The surface this nanobody covers on its target, the UPF0235 protein FJR47_04130 from Sulfurimonas, runs from a short N-terminal helix through a loop and onto several strands. It mixes hydrophobic side chains with charged ones. All structures and binding outcomes here are computed, not measured.

Target sequence: MKARDLECIFYEWDRDVLVLNILGTPAAKRDVIGKVRGNQLKVSVKAQPEGGRATDYMVSFLAKEFGVSASNIEVVYGRESIHKQLRIKAPKKLPKVIEYK

Starting nanobody: QVKLQESGGGLVQPGGSLRLSCASSVPIFRIFRMGWYRQAPGKQRELVAGIRSGGGTGYADSVKGRFTISRDDAKNTVFLQMNSLTTEDTAVYYCNARELRPFGAEDYWGQGTQVTVSS

Predicted structure:
Amino acid sequence: MKARDLECIFYEWDRDVLVLNILGTPAAKRDVIGKVRGNQLKVSVKAQPEGGRATDYMVSFLAKEFGVSASNIEVVYGRESIHKQLRIKAPKKLPKVIEYK
Amino acid sequence: QVKLQESGGGLVQPGGSLRLSCASSVPIFRIFRMGWYRQAPGKQRELVAGIRSGGGTGYADSVKGRFTISRDDAKNTVFLQMNSLTTEDTAVYYCNARELRPFGAEDYWGQGTQVTVSS
Repeated sequence: MKARDLECIFYEWDRDVLVLNILGTPAAKRDVIGKVRGNQLKVSVKAQPEGGRATDYMVSFLAKEFGVSASNIEVVYGRESIHKQLRIKAPKKLPKVIEYK
Repeated sequence: QVKLQESGGGLVQPGGSLRLSCASSVPIFRIFRMGWYRQAPGKQRELVAGIRSGGGTGYADSVKGRFTISRDDAKNTVFLQMNSLTTEDTAVYYCNARELRPFGAEDYWGQGTQVTVSS
């Protein structure tokens, strides 16, 4: 791993819990885990930005991508914001940009 | 408050070795990315080695193969083993703890330890 990949952190592990910073893009054309932007992982979802519905939709999307149930994802910050922090308990699958502990 | 204290700096001849230590006031195995930065006179501070909370390591190209970052979680201590030193490694070395925060990250810094590579 290159040192520059450690300058901007967007996730860390708390034991078996993945703590993850997200920059959300609601009303997108596709549900996708995008690129790292600064200290956040970009995540696009098709859901409209209506009163937490986009957040619930995103949690369901990420549950499938990380191989967990939605109940194992906690939105600890930013339920009503594009800037979110999640706790994902014991993920079974990881995007390539996230190193398994 | 996170407090970091570096030690192990000094004067060494080219080709020599030094081991830097950084004692942390908090457990370093949770949500902290630990790192060694260096700053030479007239240069910008650069990250030369880092270690994630999960144990993954990363190195600058200029030190890869010569420097090794490691940690002892029981002692809350991070190390930098520096081998095959050259005059280009002369700098103040800083220990850094970077904590993941919802809006980015927060940095904690040691006061630095001087490393001088000279004949």

Numbering is sequential along each chain, with no antibody scheme applied. Every substitution is in the binder and is made on the current lead, initially the starting nanobody.

## Round 1

Is the R52F, G58S variant a better binder than the current lead? No, it is predicted to bind far worse, with no reliable pose. In CDR2, R52 packs against target L6 and Y11 and forms a salt bridge with target E12. Phenylalanine cannot supply that charge, and serine may crowd the target's N-terminus, which G58 only grazes.

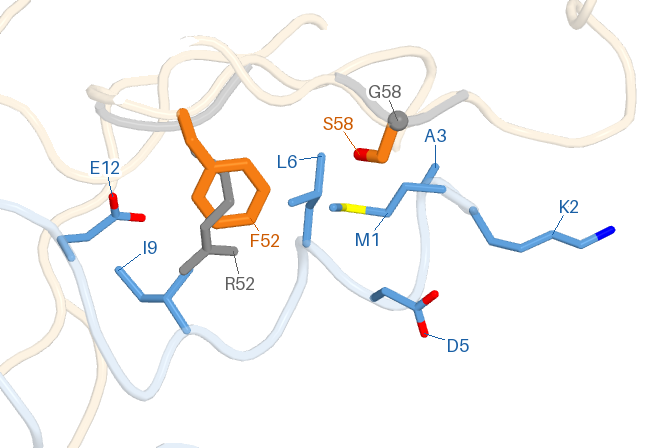
R52F and G58S overlaid on the lead's pose near target L6 and E12, with old side chains gray, new ones orange and target residues blue. Here and below, any dashes link polar atoms that lie close in one sampled model; the text follows the consensus of the predictions, so the two can differ.

## Round 2

Are G50W, G58L and P102K deleterious to binding? Yes, the model ranks the variant far lower and cannot place it confidently. Both CDR2 glycines lie beside target L6, where large side chains may not fit. In CDR3, lysine replaces a proline that rests on target Y77 and Q85.

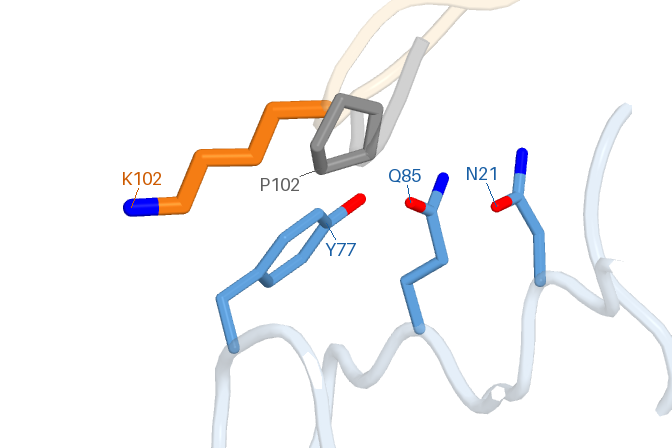
P102K with target N21, Y77 and Q85.

## Round 3

Would F32H, Y59D and P102W be expected to raise or lower binding? Lower it sharply, leaving no dependable pose. CDR1's F32 only brushes target E12, and Y59 bonds to target M1 and A3 through its backbone, which aspartate also has. Losing the compact proline against target Y77 is a plausible cause, but it is not isolated.

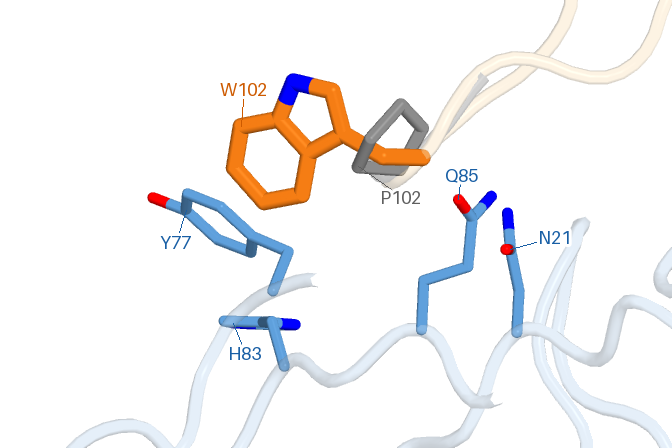
P102W with target N21, Y77, H83 and Q85.

## Round 4

Consider G58E, Y59L and P102N. Do they raise, lower or preserve binding? They lower predicted binding greatly, and the pose becomes uncertain. Glutamate brings bulk and charge next to the target helix, while asparagine gives up proline's rigidity. Leucine could in principle keep the backbone bonds of Y59.

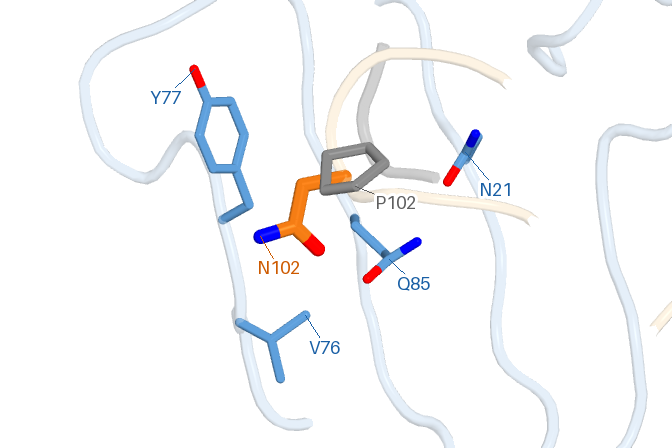
P102N overlaid on the lead's pose near target N21, Y77 and Q85.

## Round 5

Is binding gained or reduced with I31H, G58A and L100M? It is much reduced in the model. A58 now packs against target M1 and L6, and M100 keeps leucine's contacts with target I9, F10, Y11, V19 and N21, though not E12. H31 loses isoleucine's faint touch on the target strand.

Elsewhere, binder S53 loses its backbone bond to target E12, Y59 its bond to target M1, and P102 its packing on target Q85. Even small changes may unseat neighboring contacts.

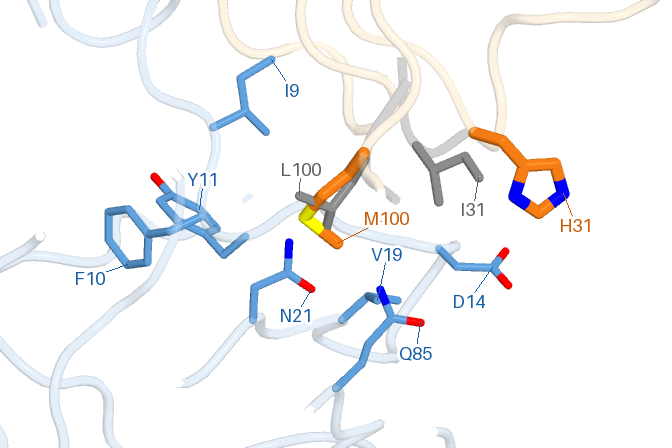
L100M and I31H with target I9, F10, Y11, D14 and V19.

## Round 6

Are G56R, G58P and P102G bad news for binding? Yes, predicted binding suffers badly and no clear pose emerges. G56 hardly meets the target, so its contacts explain little. Proline at 58 may distort CDR2, while glycine at 102 removes the ring that lies on target Y77.

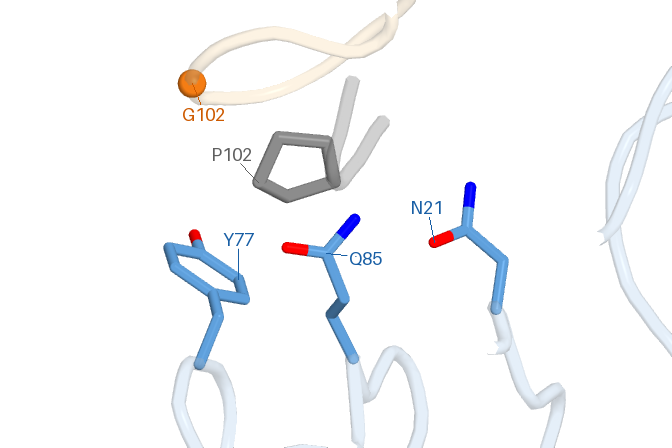
P102G overlaid on the lead's pose beside target N21, Y77 and Q85.

## Round 7

Does the R33H, T57Y variant outperform the current lead? No, it is predicted to be far weaker, without a trustworthy pose. CDR1's R33 packs against target L6 and I9 and hydrogen-bonds to the L6 backbone. Histidine is probably too short to do both, and tyrosine adds bulk where T57 just skims target M1 and L6.

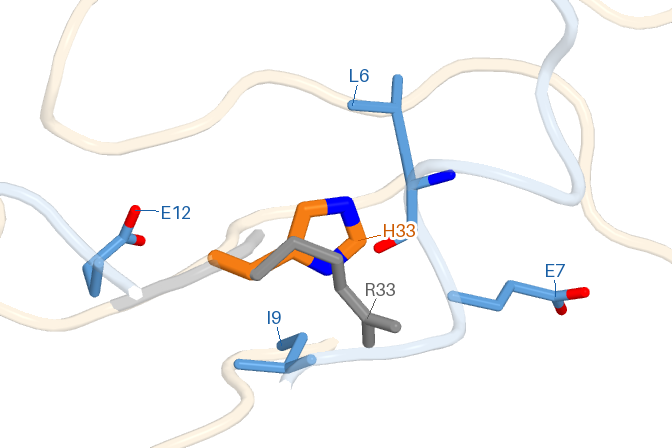
R33H with target L6, E7, I9 and E12.

## Round 8

Do G54R and F103P harm binding? No, they are predicted to help, and both are carried into the new lead. In CDR2, G54 barely reaches target K101. Arginine packs against target W13, Y100 and K101 and hydrogen-bonds to the backbones of target R15 and Y100. Its long stem and terminal donors suit an aromatic surface flanked by carbonyls.

In CDR3, P103 keeps phenylalanine's contact with target H83. Binder R52 gains packing on target E12 and K101, and the backbone bond to target N21 passes from binder R101 to G104. The new contacts point toward R54, although neither substitution is tested alone.

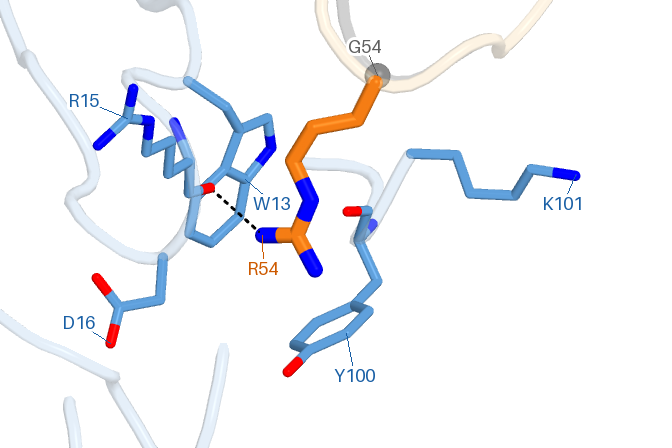
G54R with target W13, R15, D16, Y100 and K101.

## Round 9

Should G50Y, L100F and P102Q raise or lower binding? Lower it steeply, according to the model, which finds no convincing pose. L100 sits against target I9, F10, Y11 and V19, where a flat ring may fit less well than branched leucine. The variant also puts an aromatic beside target L6 and removes the proline from target Y77.

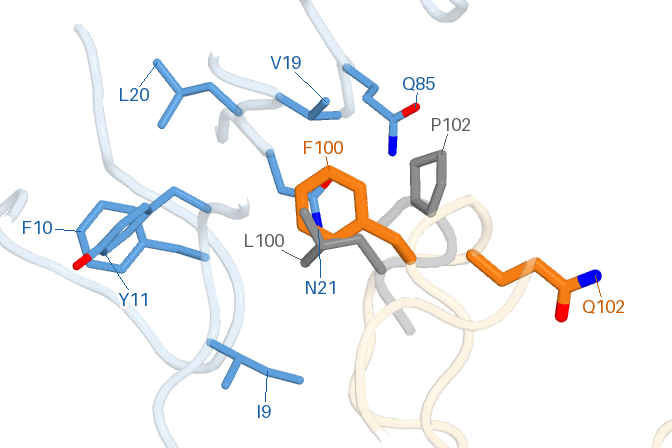
L100F and P102Q with target I9, F10, Y11, V19 and Q85.

## Round 10

Take I31V, R52S and G56Y. Is binding raised, lowered or preserved? It is predicted to fall a long way, with the pose unresolved. Serine cannot reproduce R52's salt bridge to target E12 or its broad packing. Valine could retain I31's backbone bond to target W13, while tyrosine adds a large ring near target K101.

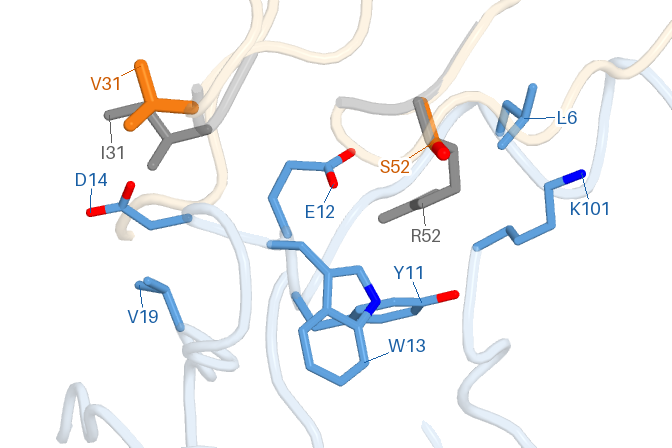
R52S and I31V overlaid on the lead's pose near target Y11, E12, W13 and D14.

## Round 11

Do F32K and S53Y gain binding or lose it? They lose a great deal of predicted binding, and the placement is unreliable. CDR2's small S53 hydrogen-bonds to target E12 and the W13 backbone, an arrangement probably too close for tyrosine. Any attraction between the new lysine and target E12 does not rescue the pair.

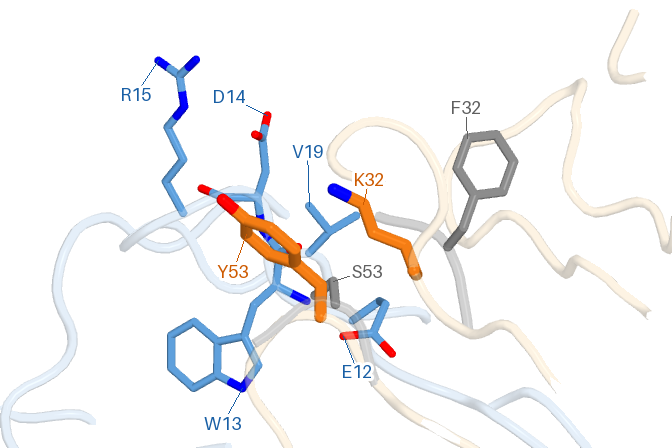
S53Y and F32K overlaid on the lead's pose near target E12, W13 and D14.

## Round 12

Do F32Y, Y59L and P103L spell trouble for binding? No, predicted binding rises, and all three enter the new lead. L103 packs against target Y77 as well as H83, plausibly because leucine reaches farther than proline across these rings. Binder R101 and P102 now make backbone bonds to target N21 in place of G104, and binder R30 gains packing on target R15.

Y32 still only brushes target E12, while L59 keeps the backbone bond to target A3 but not M1. Credit cannot be divided, but Y59L is tolerated here, which casts suspicion on its companions in round 4.

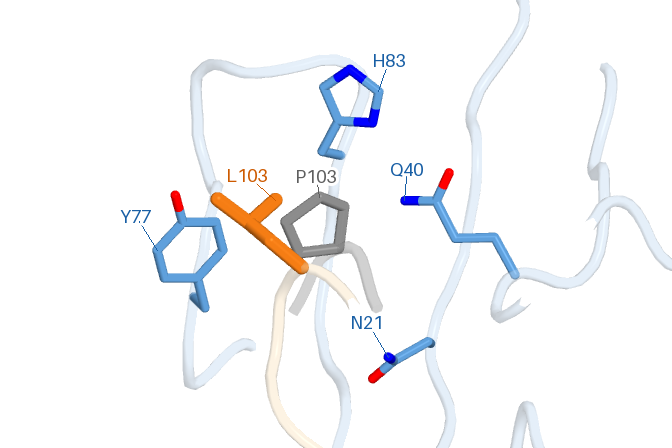
P103L with target N21, Q40, Y77 and H83.

## Round 13

Is the P102G, G104L variant a stronger binder than the current lead? No, it is modelled as far weaker, with no settled pose. Glycine removes P102's packing on target Y77 and Q85 and may loosen the backbone that bonds to target N21. Leucine may also crowd the turn beside target N21 and N39.

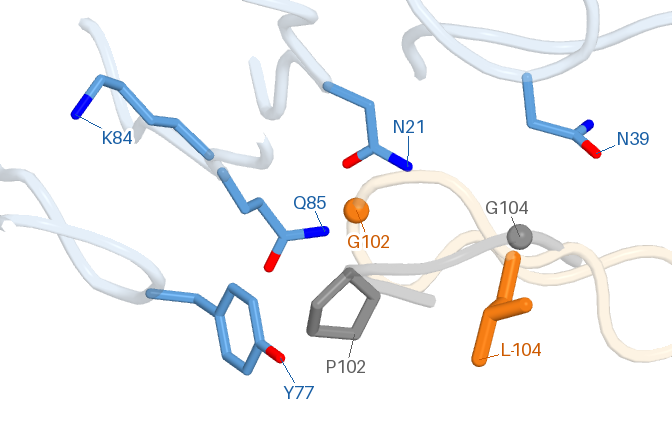
P102G and G104L overlaid on the lead's pose near target N21, N39, Y77 and Q85.

## Round 14

Are R52H, G56A and A105L detrimental to binding? Yes, predicted binding is worse, though the complex holds its pose. H52 hydrogen-bonds to target Y11 and E12 but loses arginine's salt bridge and its packing on target L6 and K101. A56 makes only faint contact.

In CDR3, L105 packs against target I9 and N39, and new backbone bonds reach target Q85 and N39. However, binder R98 loses its packing on target I9, and R54 its contacts with target Y100 and K101. These losses apparently outweigh the gains.

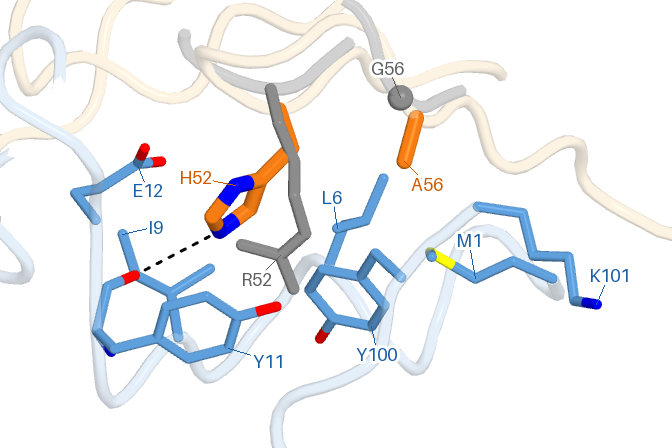
R52H and G56A with target M1, L6, Y11, E12 and K101.

## Round 15

Which way would Y32K and E99I be expected to move binding? Down, by a large margin. K32 packs against target E12 without forming a salt bridge, and binder L100 also gains packing there. CDR3's I99 loses glutamate's slight touch on target I9. Meanwhile, binder R30 loses its salt bridge to target D14 and its contact with R15. A shifted CDR1 may contribute, but the contacts only partly explain so large a drop.

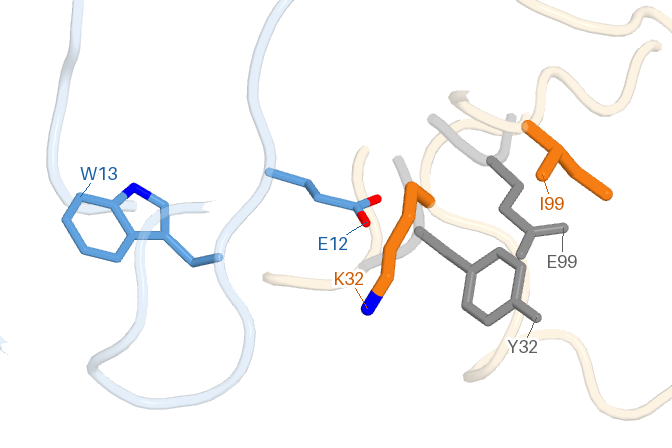
Y32K and E99I with target E12 and W13.

## Round 16

Consider R52E and L103G. Do they strengthen, weaken or preserve binding? They weaken predicted binding severely, leaving no credible pose. Glutamate turns the attraction to target E12 into likely repulsion, and glycine removes the side chain covering target Y77 and H83. Either could account for the decline.

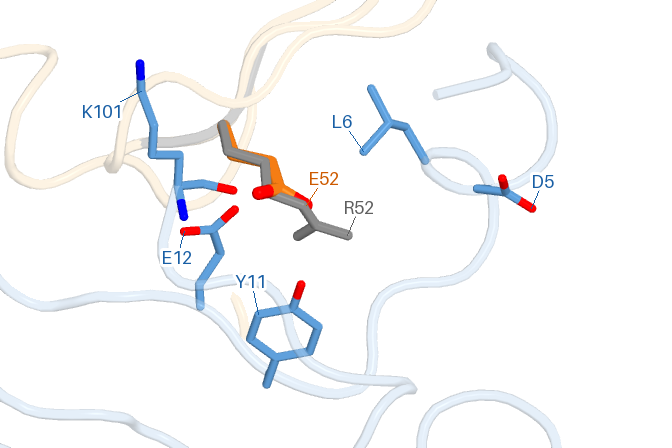
R52E overlaid on the lead's pose near target L6, Y11, E12 and K101.

## What the target asks of a binder

The best design is the round 12 lead, which differs from the start by F32Y, G54R, Y59L and F103L. It is predicted to bind far better than the start, with a confidently modelled interface.

Final nanobody: QVKLQESGGGLVQPGGSLRLSCASSVPIFRIYRMGWYRQAPGKQRELVAGIRSRGGTGLADSVKGRFTISRDDAKNTVFLQMNSLTTEDTAVYYCNARELRPLGAEDYWGQGTQVTVSS

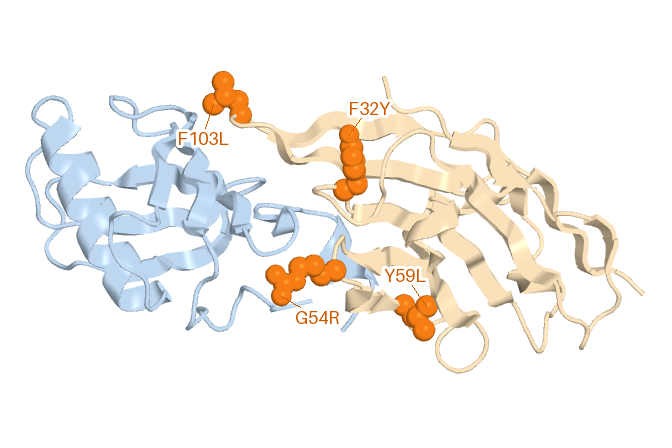
The final complex, with the target pale blue, the binder pale orange and side chains changed from the start as orange spheres.

The predictions favor long, positive side chains along the target's helix and adjoining strand. Binder R52 pairs with target E12, R30 pairs with D14, and R54 reaches W13 and the C-terminal tail. Binder R33 and R98 bond to the target backbone at L6 and E7 while packing on I9, and small, polar S53 bonds to target E12 and W13. In the framework, Y37 and L47 meet the target helix, and D61 pairs with target K2.

In CDR3, the model favors compact hydrophobic residues: L100 against target I9, F10, Y11 and V19, then P102 and L103 over target Y77, Q85 and H83, with the loop's backbone bonded to target N21.

The predictions argue against replacing binder R52 or P102, filling the glycines at 50 and 58 beside the target helix, or putting lysine at 32. Every variant with such a change fares worse, though always alongside other substitutions, so these are patterns across the rounds and the individual effects remain uncertain.